Designing a minibinder for a bacterial DUF1579 protein

The target is a bacterial DUF1579 domain-containing protein, and the sequence here may be one domain of it. The site is built mostly from strands, with a few adjoining loops, and mixes aromatic side chains with charged and polar ones. Every structure and binding outcome below is computed, not measured.

Target sequence: MILSLRLLPLYLSLMVFASGEAPPLATGLFDEAQFARIRFLEGRWKGIGPDGKEFFEEYVLTGPTRFEANRHGDASFSERKDGSTVTLQDGVILSTWGRYTWKAVSLTDTKACFEPMNAPSSFCWERISPETVTVTQRWNGEDGKEQSYVLTLTRVSK

Starting binder, 66 residues: MSKKFRVTFEPVEVEKETAEEYLAQAERIAAIFGGNLLSMDEVKSVEYNPETGLYKVLKPTLEELN

Here is the predicted structure of the unmutated complex.
């Protein structure tokens, strides 16, 4: 597999000029208003993993600096099996599952991307329609080649 | 351009050293997918059988399909 990446130019300085209410963070740090963008994920979702099994996720913004991605056993959403927590602290957004952590590198109203701190993959959440979110995982295989997989989540209920 | 993968977590009984290897591999694969496939408790499940001296664990696979 051959991947190519393009470098993107940075244009952030011009946006400070426009309104003056909340300038973007120059150092790549996030604030609470930016963290709130993660609400694009809120809801109940169903996916099918690479193991062929359905899984159920409930995404909830539980506070101004805390978001929960809870895994449930079935479509009743009545028994939480596990989950991840996404937090904002000191300008840094982390996603945590067990002992594994990822750090956010971008967060818009439709997309959130994380790089691993001690985890084996990077991932992005992306809202592609009112009914669909994708989760793209990327990792290095045993041969050193980069691999990727896309989980497609479909909204279940409000 | 999109790749297909098969993931399995097959219950097996194996010697201690092999069980330790499978537990580590299962955790890595589960972490690749952010815990969406198995809970941490399921990944770390181990049961010792004193009659056989073997350990019941999940044998993971993650393989690319052509």
């Amino acid at each position: 597999m051959i991947l190519s990446l393009r470098l993107l130019p940075l244009y952030l300085s011009l946006m400070v000029f426009a309104s003056g209410e909340a300038p973007p963070l120059a150092t790549g740090l996030f604030d609470e208003a930016q963290f709130a963008r993660i609400r694009f994920l809120e809801g109940r979702w169903k996916g099918i993993g690479p193991d062929g099994k359905e899984f159920f996720e409930e995404y909830v913004l539980t506070g101004p600096t805390r978001f929960e991605a809870n895994r449930h056993g079935d479509a009743s959403f009545s028994e939480r099996k596990d989950g991840s927590t996404v937090t904002l602290q000191d300008g840094v957004i982390l996603s945590t599952w067990g002992r594994y952590t990822w750090k956010a590198v971008s967060l818009t109203d439709t997309k959130a991307c994380f790089e691993p701190m001690n985890a084996p993959s990077s991932f992005c959440w992306e809202r592609i329609s009112p009914e669909t979110v994708t989760v793209t995982q990327r990792w290095n295989g045993e041969d050193g080649k980069e691999q990727s997989y896309v989980l497609t989540l479909t909204r279940v209920s409000k | 351009m999109s790749k297909k993968f098969r993931v399995t977590f097959e219950p097996v009984e194996v010697e201690k050293e092999t069980a330790e290897e499978y537990l580590a591999q299962a955790e890595r694969i589960a972490a690749i997918f952010g815990g969406n496939l198995l809970s941490m408790d399921e990944v770390k499940s181990v049961e010792y059988n004193p009659e056989t001296g073997l350990y019941k664990v999940l044998k993971p696979t993650l393989e690319e399909l052509n």

Each variant is made from the running best, initially the starting binder, and compared with it. Edits always name binder residues.

1. Problem: What does L62R, in the binder's third strand, do to the design? Solution: It gives a poorer predicted binder. Leucine rests against target W139, whereas arginine finds no lasting partner, and smaller contacts shift elsewhere. A nonpolar side chain probably suits the tryptophan ring better than a flexible, charged one. L62 stays.

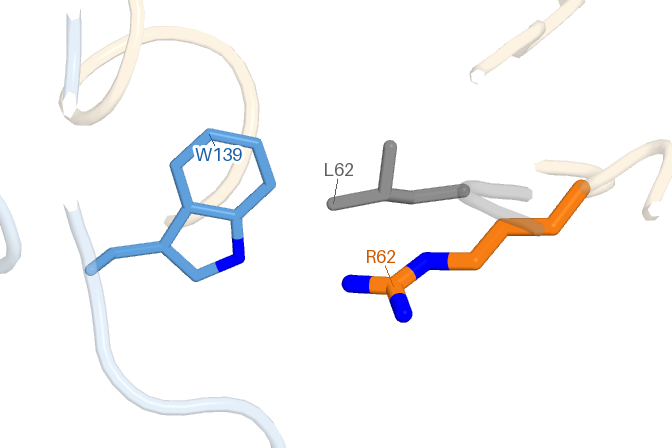
L62R beside target W139, with the old side chain in gray, the new one in orange and target residues in blue. Each close-up shows one of several predicted models, with close polar atoms joined by dashes; the text follows the consensus of the predictions, so the two can differ.

2. Problem: How does A31V, in the first helix, fare? Solution: The variant is expected to be a weaker binder. Alanine sits against target W97, Y100 and P120. Valine keeps these and adds W102, but binder I32 loses its backbone hydrogen bond to target S121. The branched side chain may nudge the helix out of place, so A31 is kept.

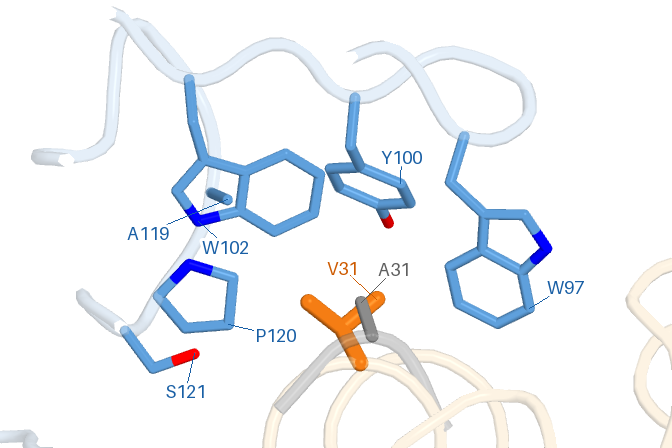
A31V among target W97, Y100, W102, P120 and S121.

3. Problem: What follows from F5M, in the first strand? Solution: Predicted binding is about the same. Phenylalanine touches target W139, Q147 and Y149. Methionine keeps the aromatic partners but drops Q147, while binder F33 loses touch with W139. A flexible nonpolar chain seems an adequate substitute for the ring. The running best is unchanged.

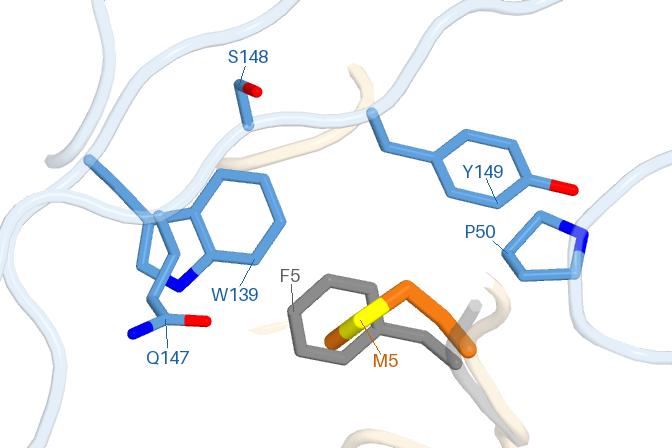
F5M with target W139, Q147 and Y149.

4. Problem: Where does E27T, in the first helix, leave the design? Solution: It is a far poorer predicted binder. Glutamate forms a salt bridge with target R99 and a hydrogen bond to Y100. Threonine, short and neutral, still touches Y100 but makes neither bond, which probably accounts for the drop. E27 remains.

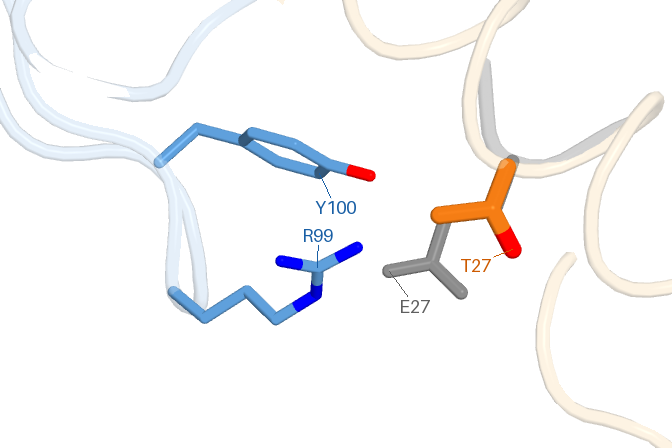
E27T next to target R99 and Y100.

5. Problem: What happens with A31L? Solution: A much weaker binder is expected. Like valine, leucine adds target W102 to alanine's partners, but binder A30 comes away from target W97, and binder F5 and V7 lose contact with target Q147 and D51 respectively. The extra bulk plausibly displaces the binder: touching more residues need not mean fitting better. The edit is dropped.

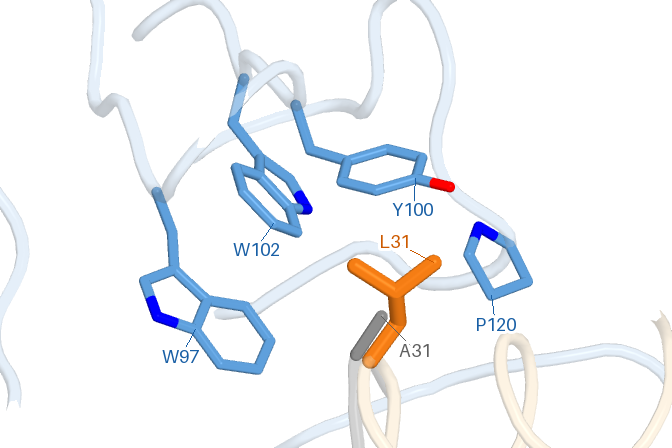
A31L among target W97, Y100, W102 and P120.

6. Problem: How does S39T, in the loop before the second helix, compare? Solution: The predicted change is negligible. Serine touches target D82, and threonine, with its extra methyl group, reaches K81 too. Meanwhile target R71 gives up its salt bridge with binder E42 and hydrogen-bonds to the backbone of binder L38. These changes may offset each other, and S39 stays.

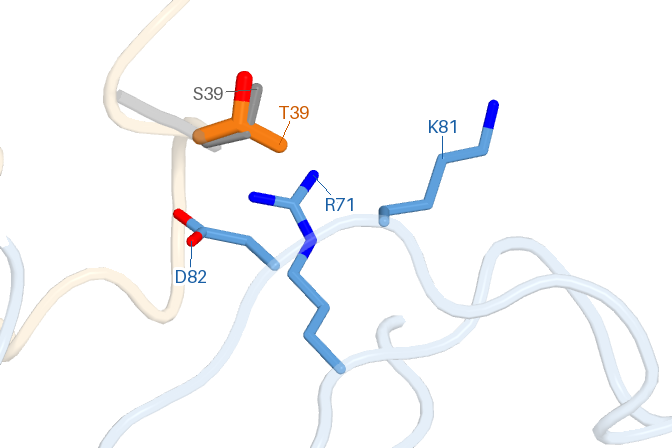
S39T near target R71, K81 and D82.

7. Problem: What is the effect of E42D, in the second helix? Solution: The result is a far poorer predicted binder. Glutamate forms a salt bridge with target R71, while aspartate, one carbon shorter, makes no stable target contact. Lost reach is a plausible cause, though an incomplete one, since S39T loses the same bridge at no evident cost. E42 is retained.

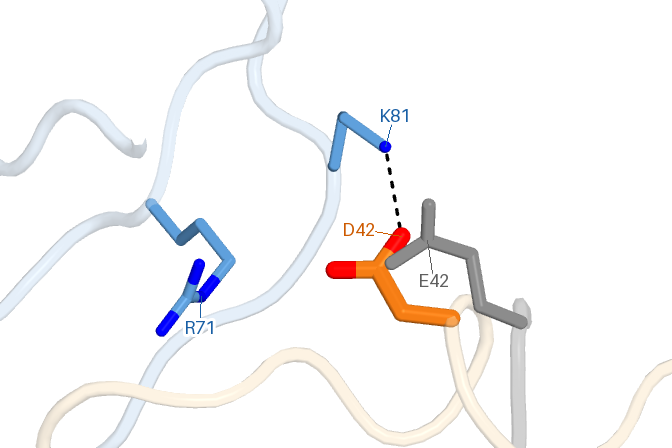
E42D near target R71 and K81, with the old binder laid onto the new pose.

8. Problem: What does A31Q bring? Solution: This variant is expected to be a much weaker binder. It cannot be placed reliably on the target, so there are no trustworthy contacts to compare with alanine's against target W97, Y100 and P120. Together with valine and leucine, the larger, polar glutamine suggests that room here is limited. Alanine stays.

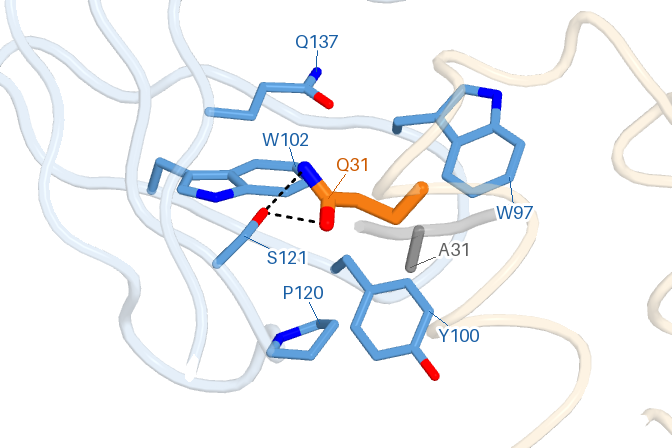
A31Q with target W97, Y100, W102 and P120.

9. Problem: How does the design respond to E27R? Solution: It becomes a far poorer predicted binder. The salt bridge to target R99 and the hydrogen bond to Y100 vanish, and a positive charge now sits near R99. Repulsion probably compounds the loss, and new contacts from binder G35 to target R71 and binder M40 to target G98 do not make up for it. The edit is discarded.

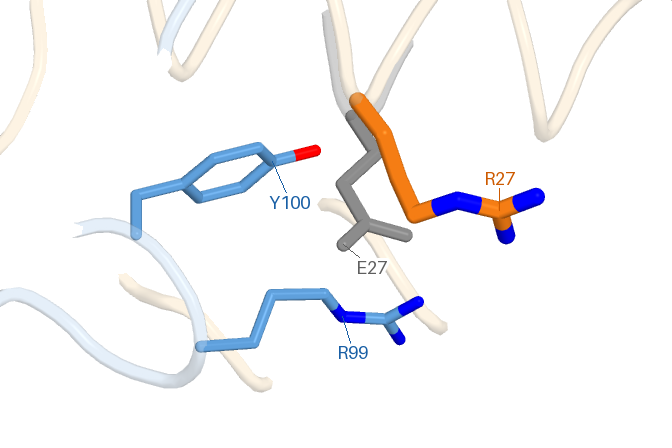
E27R next to target R99 and Y100.

10. Problem: What comes of F5H? Solution: The variant is a better predicted binder. Histidine lies against target W139 and Y149 as phenylalanine does, and turns the simple contact with Q147 into a hydrogen bond. Its ring is both aromatic and polar, so it likely serves the two kinds of neighbour in a way that phenylalanine and methionine cannot. F5H joins the running best.

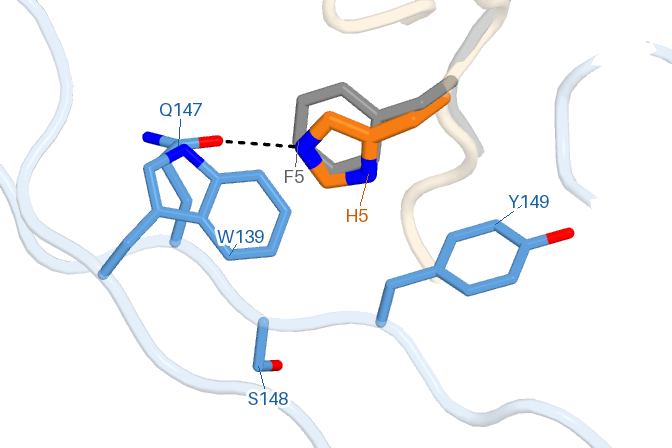
F5H with target W139, Q147 and Y149.

11. Problem: How does I32F, in the first helix, turn out? Solution: It is expected to be a far weaker binder. Isoleucine nestles against target P120, S121 and W139, with a backbone hydrogen bond to S121. With phenylalanine, the modelled complex is too uncertain to read. The ring may be too large, but no contacts confirm that. I32 is kept.

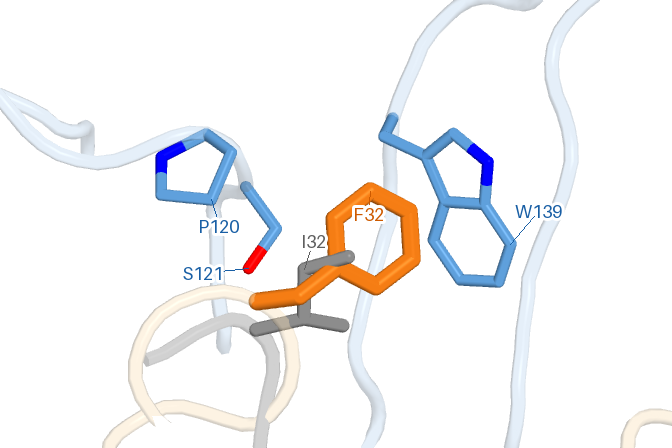
I32F beside target P120, S121 and W139.

12. Problem: What does N36R, in the loop after the first helix, change? Solution: A stronger binder is expected. Asparagine touches target F55 and L151. Arginine keeps F55, leaves L151, reaches V135 and forms a salt bridge with E57. It also lies near the like charge of target R71, which loses its bridge to binder E42 and hydrogen-bonds to the backbone of binder G34. The new pairing with E57 probably helps outweigh those costs. N36R is carried forward alongside F5H.

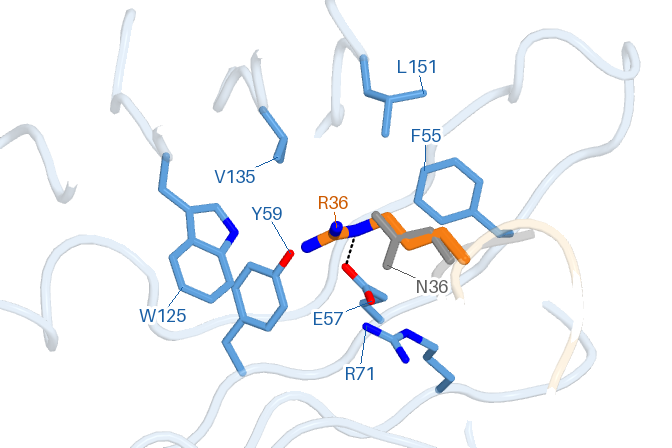
N36R among target F55, E57, R71, V135 and L151.

13. Problem: What does I32F do now that the binder carries R36? Solution: Again it makes a far poorer predicted binder. This time the contacts can be read: phenylalanine keeps isoleucine's partners and the backbone bond to target S121. However, binder H5 loses target W139, Y149 and its hydrogen bond to Q147. The larger ring seems to disturb another residue that shares W139, so isoleucine stays.

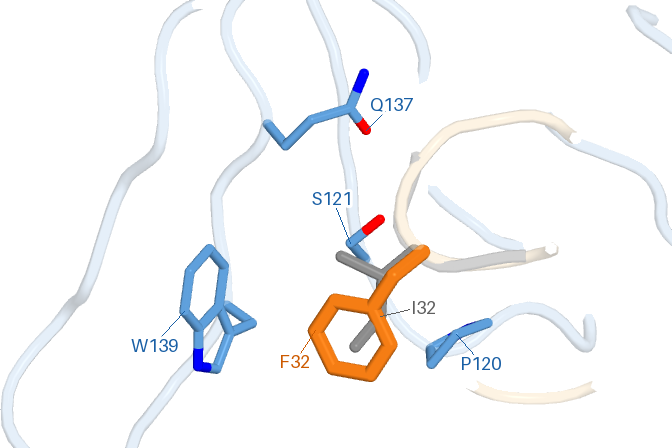
I32F with target P120, S121, Q137 and W139.

14. Problem: What is the outcome of F33D, in the first helix? Solution: The variant is expected to be a much weaker binder. Phenylalanine lies among target P50, Q137, W139 and Y149. Aspartate gains a hydrogen bond to Y149 but loses P50 and W139. Backbone-directed hydrogen bonds from binder V7 to target P50 and binder R28 to target N140 also go. A small, charged group probably fills this largely nonpolar spot badly. F33 remains.

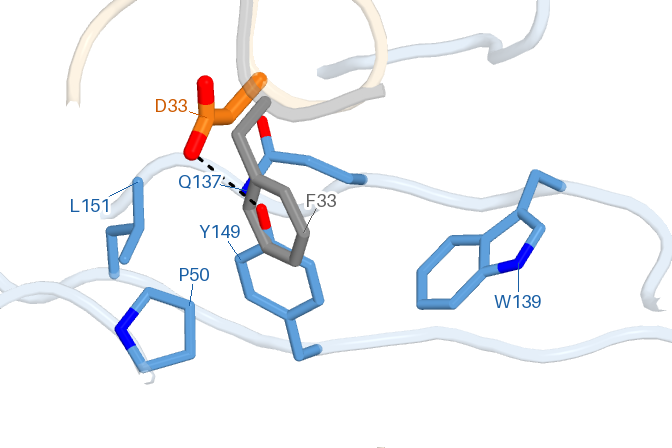
F33D among target P50, Q137, W139 and Y149.

15. Problem: How does E27D compare? Solution: It is neither a better nor a poorer predicted binder. Aspartate preserves the salt bridge to target R99 and the hydrogen bond to Y100, though binder A31 slips from target W97 and binder M40 from Y100. Set beside threonine and arginine, this suggests that negative charge matters more here than exact length. The running best keeps E27.

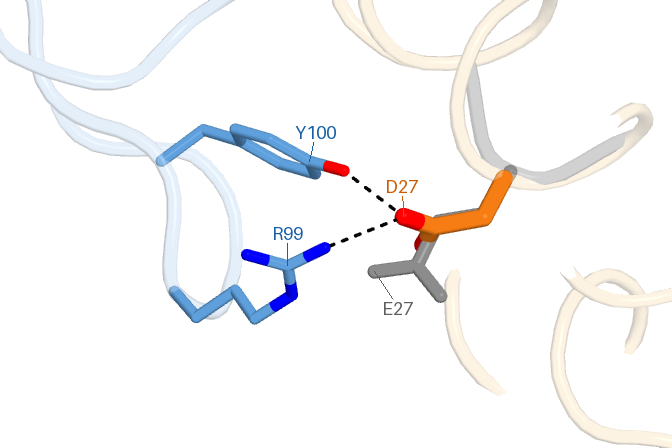
E27D next to target R99 and Y100.

16. Problem: What results from L62T? Solution: The design is expected to be a weaker binder. Threonine does not hold leucine's contact with target W139, and binder V7 loses target D51. Since a short polar residue and a long charged one both fall behind, leucine's nonpolar bulk is the likely advantage. L62 stays.

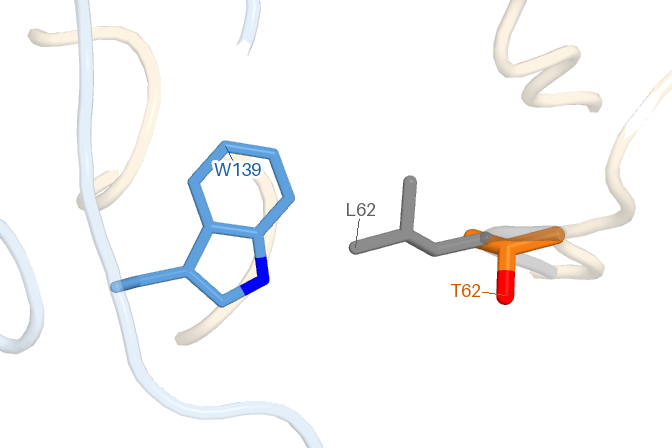
L62T beside target W139.

17. Problem: What does E64R, in the third strand, do? Solution: Predicted binding is essentially unchanged. In the running best, glutamate forms a salt bridge with target K145, whereas arginine only grazes Q147. The bridge apparently contributes little, perhaps because it sits near the binder's end, where water can compete. The edit is not adopted.

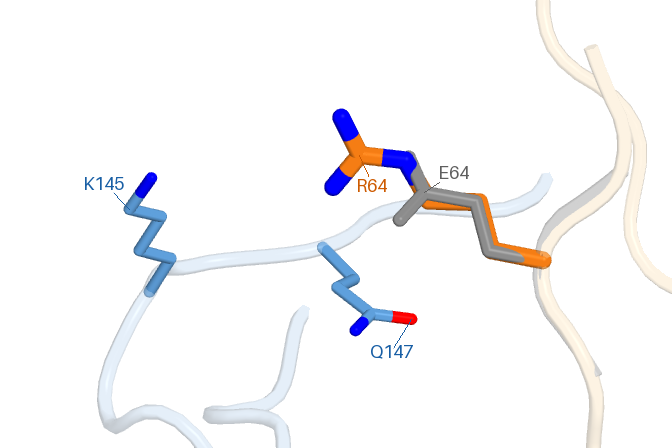
E64R near target K145 and Q147.

The best design overall carries F5H and N36R. It is a better predicted binder than the start, and its interface is modelled with confidence.

Final sequence: MSKKHRVTFEPVEVEKETAEEYLAQAERIAAIFGGRLLSMDEVKSVEYNPETGLYKVLKPTLEELN

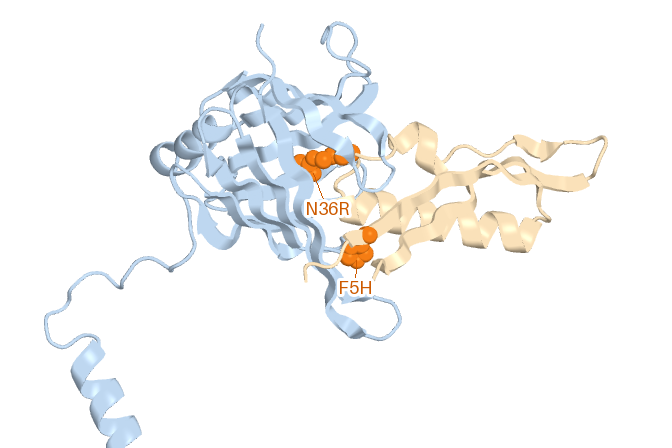
The final complex, with the target in pale blue, the binder in pale orange and the side chains that differ from the start as orange spheres.

What does this target want from a binder? Around target W139, the predictions favor isoleucine at binder position 32, phenylalanine at 33 and leucine at 62, with histidine at 5 to meet the aromatic rings and hydrogen-bond to target Q147. They favor a small alanine at 31, against target W97, Y100 and P120. They also favor complementary charges: glutamate or aspartate at 27 for target R99 and Y100, and arginine at 36 for target E57. Binder V7 and M40 supply backbone hydrogen bonds to target P50 and D82, though neither position is varied here.

The predictions disfavor extra bulk at 31 or 32, aspartate at 33, polar or charged replacements at 62, and loss or reversal of the charge at 27. Shortening E42 is also disfavored, at least before R36 is present. Positions 39 and 64 tolerate the edits tried, so a modelled contact, even a salt bridge, is best judged by what happens to the whole interface when it changes.